Recognizing a Hydrophobic Patch with a Charged Rim on HPr

A protein surface that sets exposed hydrocarbon beside charged side chains makes two demands on a partner: the nonpolar groups must be covered, and the charges must keep either their water or a suitable counterpart. The target here, an HPr family phosphocarrier protein from Pygmaiobacter massiliensis, offers such a surface to a 94-residue helical minibinder. All structures and binding effects below are predictions, and none of the binders has been made or assayed.

Target sequence: MQQFSCTLADPEGLHARPAGKLVSLACSYASVIELHKAEKTANCRRLFALLSLCVRSGEPITFTAEGEDEEAAIAALRAFVLTLS

Starting binder sequence: SAELFKLFLKFLLQILEDRKKRKKGKGSKESEEAIREYKKYSKEIIELLKQGKYKEAFKLLEEMVSKIIRKYNFSKDYIDDINIGKAEVAEELQ

Structure prediction before any mutation:
């Protein structure tokens, strides 16, 4: 299992556009990718679960990836988060 | 269920608002027409959901998406995001 903790700089947090992009990214990897905010978790392939987390700008979040391509998935997630600023 | 439809409607409105915002605050007729079309369809979709007519509501949702994307010349980037949400609603109906 690989993990990556961060905050989103986007003032609107994980809103509709970045959430859709995250779903596309998650669907391109074999690994199970989950987003954790506090004690809540959402599978990153499920758009409305992600949106329901209500991730705001500056909130600490953690991505986890587990699967055959988990290292590549985490690297892609790091790059993805950098594109949101 | 009716909740996923309502979540999609909210999601689609956010997409429409994001696209309008990228035009630097200049309201175009195009952006306002897209939101007007959305509101017209949204009202009918909600009415069908109240009647429990989920298949009819989804058919109308598909018609709305197709019309908005095609008529207002949405880029592939926006179309891909919209279709992700639509697919999740479709899965709920199965």

The target's A16, G20, V23, L47, F48 and L51 form the nonpolar part of the site, bordered by E12, R17, K21 and R46. The binder meets it with helices 1 and 4. From helix 1, L4, L7, F8 and F11 gather around the target's F48, while D18 pairs with its R17. From helix 4, D77 and D81 pair with the target's R17 and K21, I84 rests on its V23 and L47, and E88 lies against its R46, L47 and F48. Mutations always refer to the binder, and each design is built from and compared with the best design so far, initially the starting sequence.

The design K21->R/E88->Q is predicted to destabilize the complex greatly. No reliable binding mode emerges, so only the old contacts can guide interpretation. The binder's K21 pairs with the target's E12, and E88 accepts hydrogen bonds from the backbone of the target's L47 and F48. Arginine keeps its position positive, whereas glutamine removes a charge well suited to backbone NH groups, making it the likelier cause.

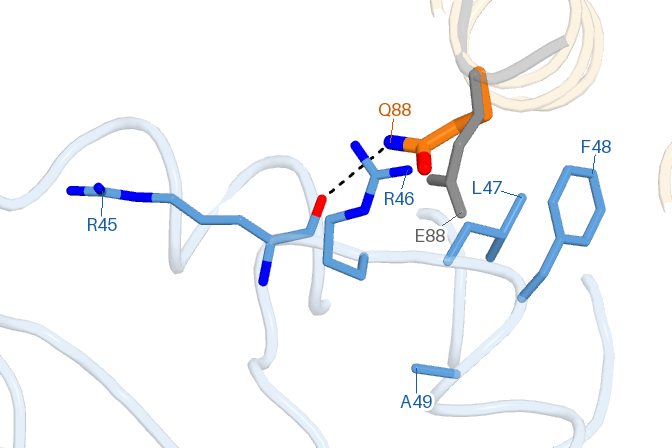
E88->Q beside the target's R46, L47 and F48, with the old side chain in gray, the new one in orange and target residues in blue. Throughout, dashed lines are the polar contacts of just the one model drawn; the description keeps to bonds found in a majority of the models.

With L7->Y/Q14->L, predicted affinity falls sharply, and the binder has no dependable placement. Tyrosine puts a rigid ring where L7 touches the target's F48, and leucine cannot reproduce the hydrogen bond from Q14 to the backbone of the target's A16. Either could contribute.

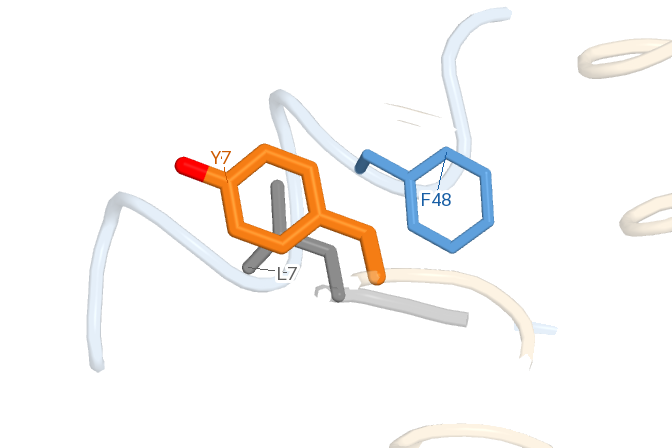
L7->Y next to the target's F48.

F11->V/R22->Y/D77->Y is strongly disfavored by the calculation, which settles on no clear complex. F11 spans the target's A16, L47, F48 and L51, a reach that valine lacks, and tyrosine at 77 gives up salt bridges to the target's R17 and K21. These losses probably outweigh any relief from taking the positive R22 away from the target's R17.

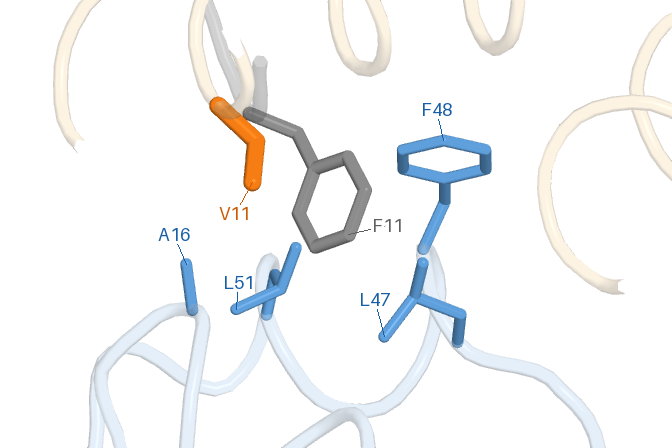
F11->V laid onto the earlier design's pose, with the target's A16, L47, F48 and L51.

The combination D77->L/G85->P/E88->D is predicted to be very harmful. The docking becomes uncertain, and each mutation offers a possible reason. Leucine removes the charge at 77, proline tends to disrupt a helix just where G85 grazes the target's L47 and F48, and aspartate may be too short to reach the backbone that E88 binds.

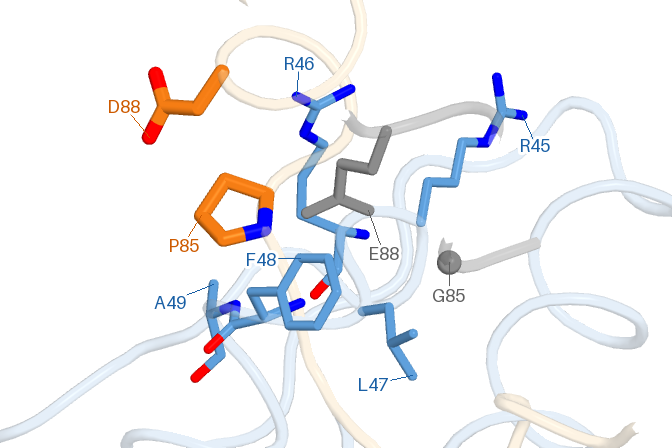
E88->D and G85->P laid onto the earlier design's pose, near the target's R46, L47 and F48.

For L7->N/Y78->N/E91->S, the calculation gives a steep fall in affinity and no trustworthy arrangement of the chains. Small polar residues replace L7 against the target's F48, Y78 with its hydrogen bond to the target's R17, and E91 with its salt bridge to the target's R46. The loss cannot be assigned to any one of them.

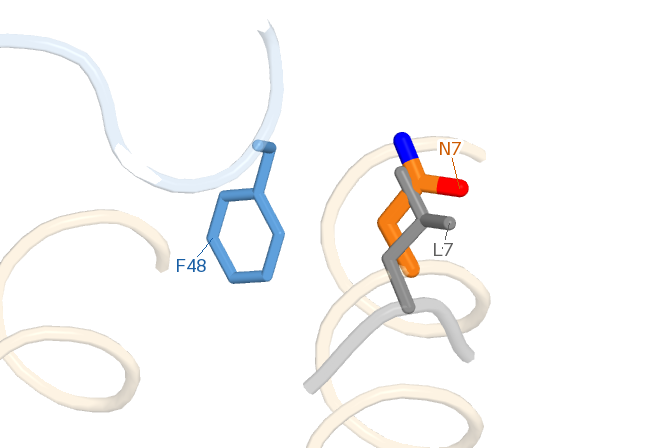
L7->N beside the target's F48.

F11->K/Q14->V/R22->D is predicted to destabilize the complex severely, leaving its geometry unresolved. Aspartate at 22 could in principle complement the target's R17. However, lysine brings a charge to the middle of the nonpolar patch, where shedding water is costly, and valine removes the hydrogen bonding group of Q14.

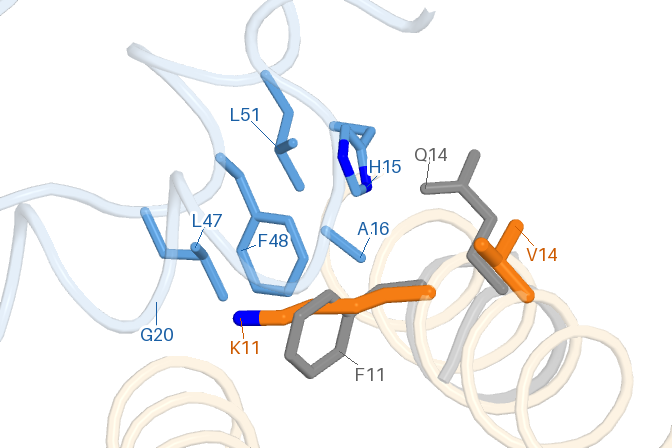
F11->K and Q14->V laid onto the earlier design's pose, among the target's A16, L47, F48 and L51.

With L7->R/F11->Y/D81->L, predicted affinity rises greatly, and this becomes the best design so far. R7 still lies against the target's F48, as an arginine can while keeping its tip in water. Y11 covers the target's A16, L47 and F48, though no longer L51. L81 trades salt bridges for nonpolar contact with the target's R17, G20 and K21, and I84 now also reaches the target's S24.

The gain comes although Q14 loses its backbone hydrogen bond and I15 and Y78 no longer press against the target's R17. One reading is that bare G20 and the hydrocarbon stems of its basic neighbors suit leucine better than a carboxylate, but the three mutations share the credit.

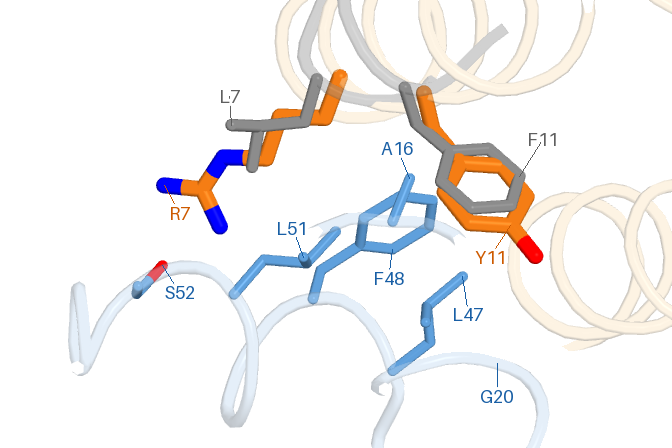
F11->Y and L7->R with the target's A16, L47, F48, L51 and S52.

K10->N/D77->E is predicted to be helpful, and both mutations are carried forward. Position 10 has no lasting contact with the target before or after. D77 at this stage pairs only with the target's R17, whereas E77 pairs with both R17 and K21 and also lies along the latter. The extra methylene plausibly supplies the reach.

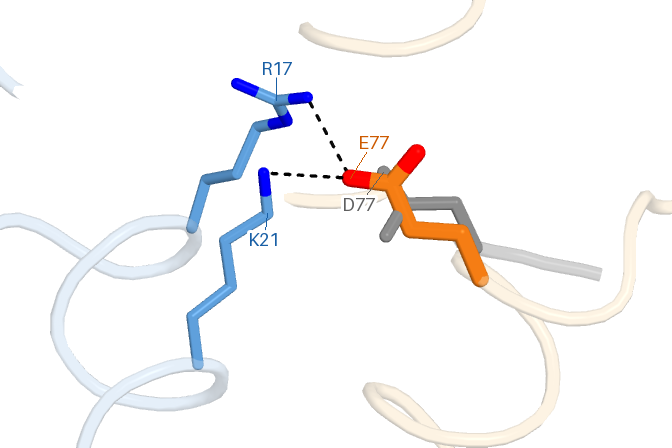
D77->E facing the target's R17 and K21.

Q14->F/D18->E/E88->G is heavily disfavored by the calculation and yields no credible binding mode. Phenylalanine adds bulk where Q14 meets the target's A16, and glutamate lengthens the acid paired with the target's R17. Glycine removes the side chain that binds the target's backbone at L47 and F48 and may also loosen helix 4.

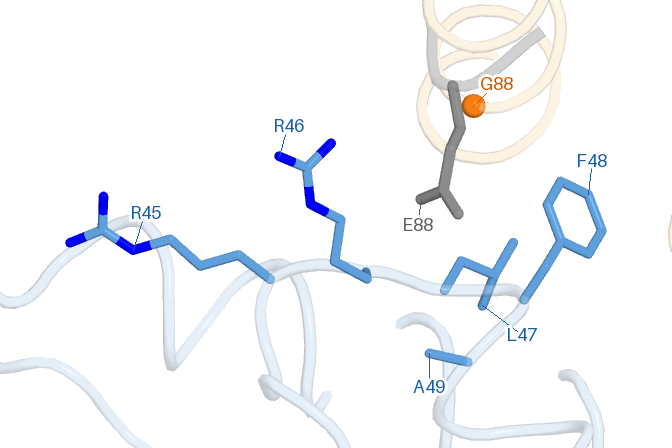
E88->G near the target's R46, L47 and F48.

The pair I46->M/E62->K is predicted to be harmless but brings no gain, and it is not kept. These positions, in binder helices 2 and 3, stay clear of the target. Y11 slips out of contact with the target's F48 at no evident cost.

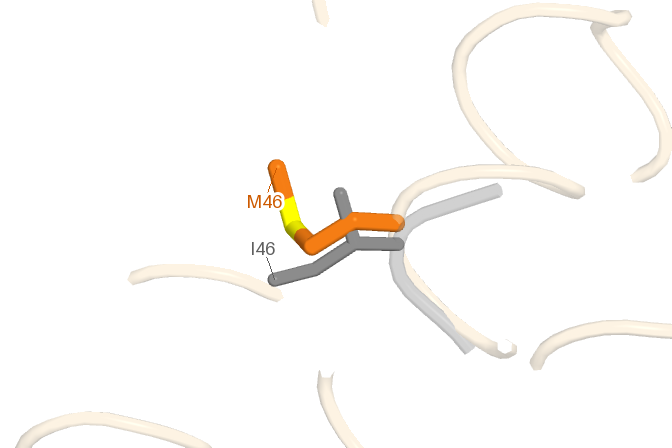
I46->M, with no target residue close enough to be drawn.

Predicted affinity falls with Y11->F/R22->N. F11 touches the same target residues as Y11, and N22 only brushes the target's R17, removing a close approach of like charges. Elsewhere L81 gains contact with that arginine, but E77 and L81 no longer lie against the target's K21, and I15 leaves its A16. The tyrosine hydroxyl or R22 may help seat the binder, though the contacts do not show how.

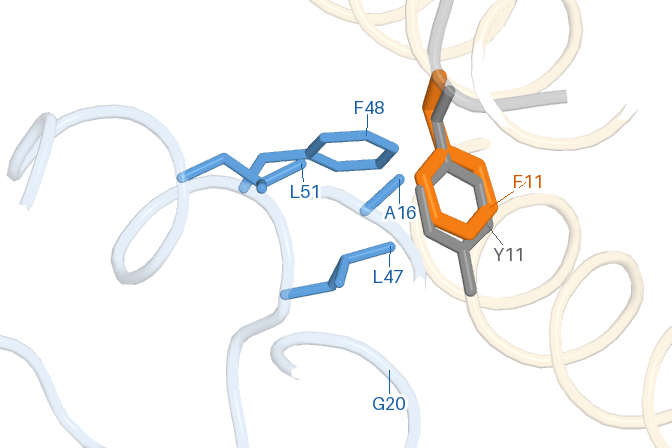
Y11->F among the target's A16, L47, F48 and L51.

L4->I/I84->M is predicted to destabilize the complex. I4 still meets the target's F48, while M84 keeps the target's V23 and L47 but exchanges S24 for G20. Y11 gains the target's L51 and L81 its R17, yet the same close contacts with its K21 and A16 disappear as in the preceding design. Equally nonpolar side chains of a different shape seem to seat the helices less well.

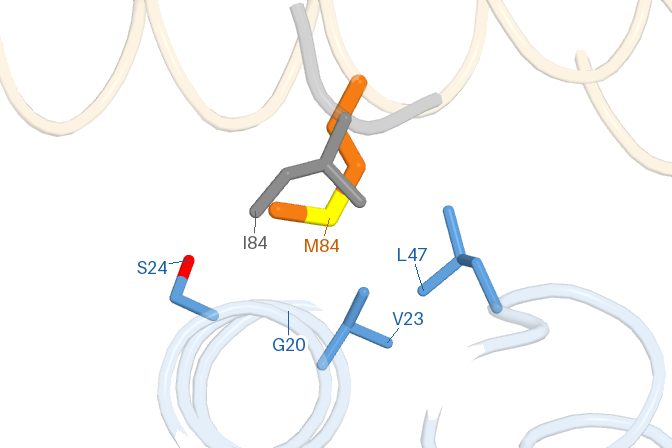
I84->M against the target's G20, V23, S24 and L47.

With F8->L/Y11->E, predicted affinity drops a long way. L8 remains against the target's F48, but E11 gives up the target's A16, L47 and F48 and touches only L51. Q14 and I15 also part from the target's A16, and L81 shifts from its G20 to L47. A carboxylate is probably a poor cover for this nonpolar center.

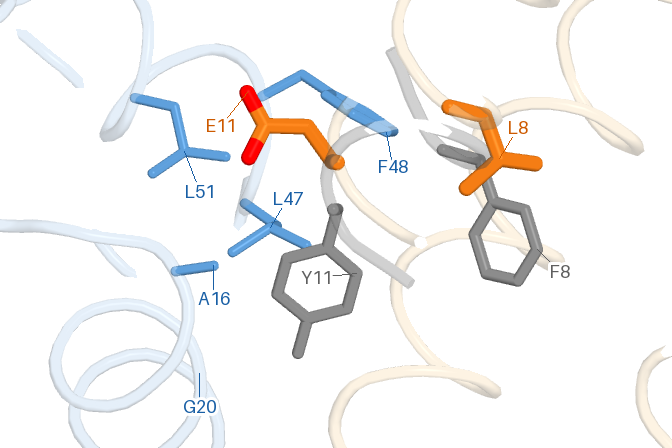
Y11->E and F8->L with the target's A16, L47, F48 and L51.

K55->R/I68->L leaves predicted affinity essentially unchanged and is set aside. Both are conservative substitutions in helix 3 that make no sustained contact with the target. Again Y11 loses touch with the target's F48, suggesting that this particular contact is dispensable.

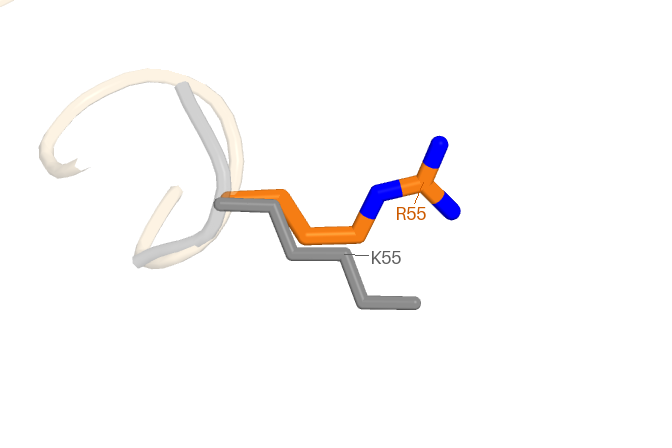
K55->R, with no target residue within drawing range.

F8->M/Y11->M is disfavored by the calculation. The methionines meet the same target residues as the rings they replace, but Q14 and I15 lose the target's A16, and L81 moves from its G20 toward A16 and L47. Flexible chains may fill the space without holding the neighboring residues in place as a rigid ring does.

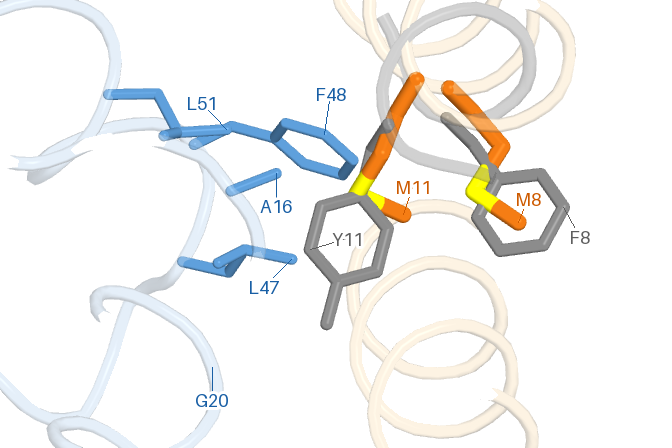
Y11->M and F8->M near the target's A16, L47, F48 and L51.

The design Y11->P/Q14->A is predicted to be highly harmful, and no convincing complex forms. Proline removes the central ring and is likely to distort helix 1, while alanine shortens another side chain that covers the target's A16.

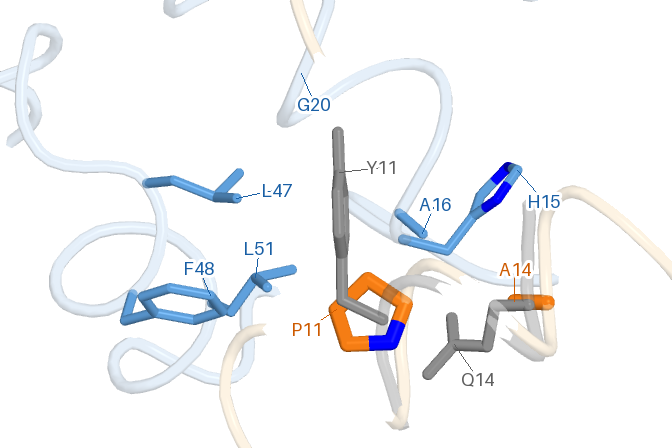
Y11->P and Q14->A laid onto the earlier design's pose, beside the target's A16, L47 and F48.

R7->K/K29->R is predicted to be neutral and is not adopted. K7 keeps the contact with the target's F48 but lacks the hydrogen bond that R7 makes here to the target's S52, and position 29 lies away from the interface. That bond appears to matter little, with either long basic side chain serving at 7.

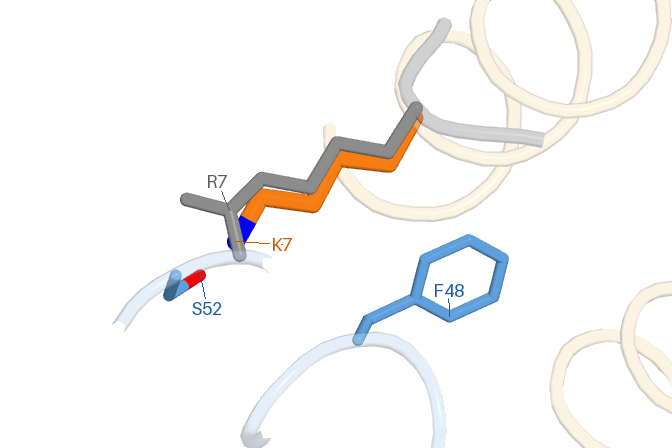
R7->K beside the target's F48 and S52.

For F8->W/R22->Q, the predicted fall in affinity is large. W8 touches the target's F48 while Y11 loses it, Q22 is only marginally near the target's R17, and E88 gains a salt bridge to the target's R46. These changes do not explain so large an effect, although the bulky indole may be hard to accommodate.

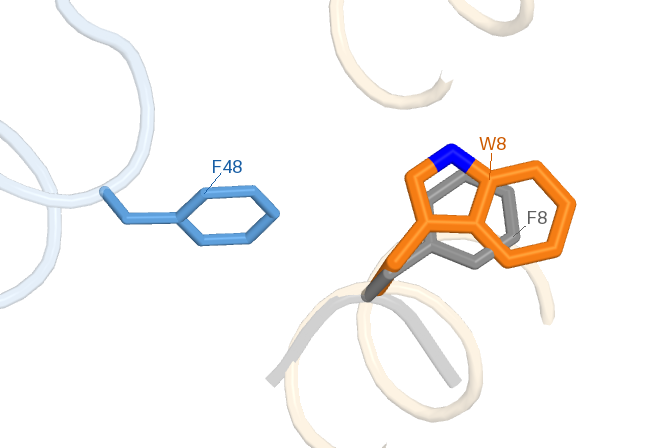
F8->W next to the target's F48.

L12->M/L49->A is predicted to stabilize the complex and becomes the best design so far. Neither position, in helices 1 and 2 respectively, holds a contact with the target. Even so, Y11 gains the target's L51, and V89 meets its F48 as F8 and Y11 leave it. Repacking within the binder may adjust how its helices are presented, but this is an inference.

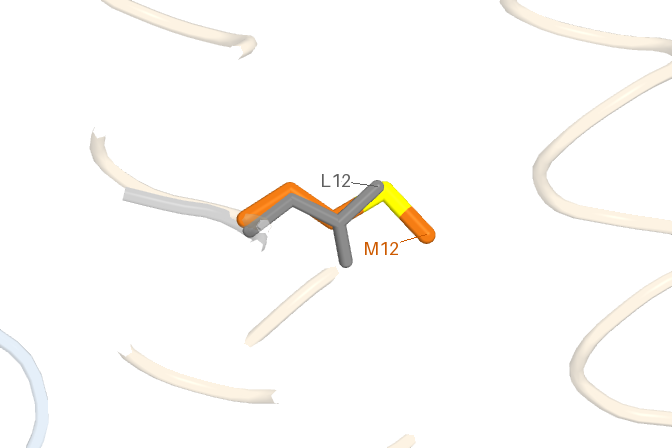
L12->M, with no target residue near enough to appear.

This is the best design overall, carrying L7->R/K10->N/F11->Y/L12->M/L49->A/D77->E/D81->L. The calculation favors it strongly over the start and models its interface with confidence.

Final binder sequence: SAELFKRFLNYMLQILEDRKKRKKGKGSKESEEAIREYKKYSKEIIELAKQGKYKEAFKLLEEMVSKIIRKYNFSKEYIDLINIGKAEVAEELQ

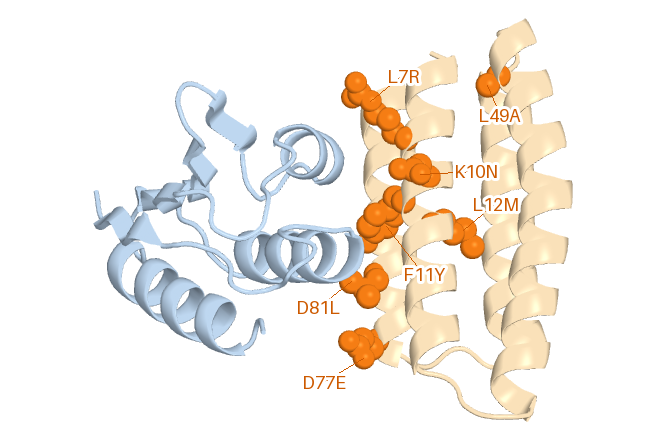
The whole final complex, with the target in pale blue, the binder in pale orange and side chains that differ from the start as orange spheres.

At the center of this site, the predictions favor an aromatic residue at binder position 11, preferably tyrosine, over the target's A16, L47 and L51. Around it, L4, V89 and an arginine or lysine at 7 border the target's F48, while Q14 and I15 cover its A16. On helix 4 they favor leucine at 81 over the target's G20 and K21, isoleucine at 84 against its V23, S24 and L47, and glutamate at 88 to bind the backbone of its L47 and F48. At the rim, the favored arrangement is mostly acidic: D18 and E77 pair with the target's R17, E77 also with its K21, and E92 with its R46, while the binder's own K21 pairs with the target's E12.

The predictions disfavor designs with small, charged or flexible residues at 11, proline in the contacting helices, or an uncharged residue at 77. Every design that replaces F8, Q14, R22 or E88 is also disfavored, even though R22 sits near a like charge. Because these mutations always come in groups, the preferences for single positions remain inferences. Taken together, they favor a well-fitted nonpolar cover over the patch, a carboxylate on the exposed backbone, and charged side chains long enough to reach their partners at the edge.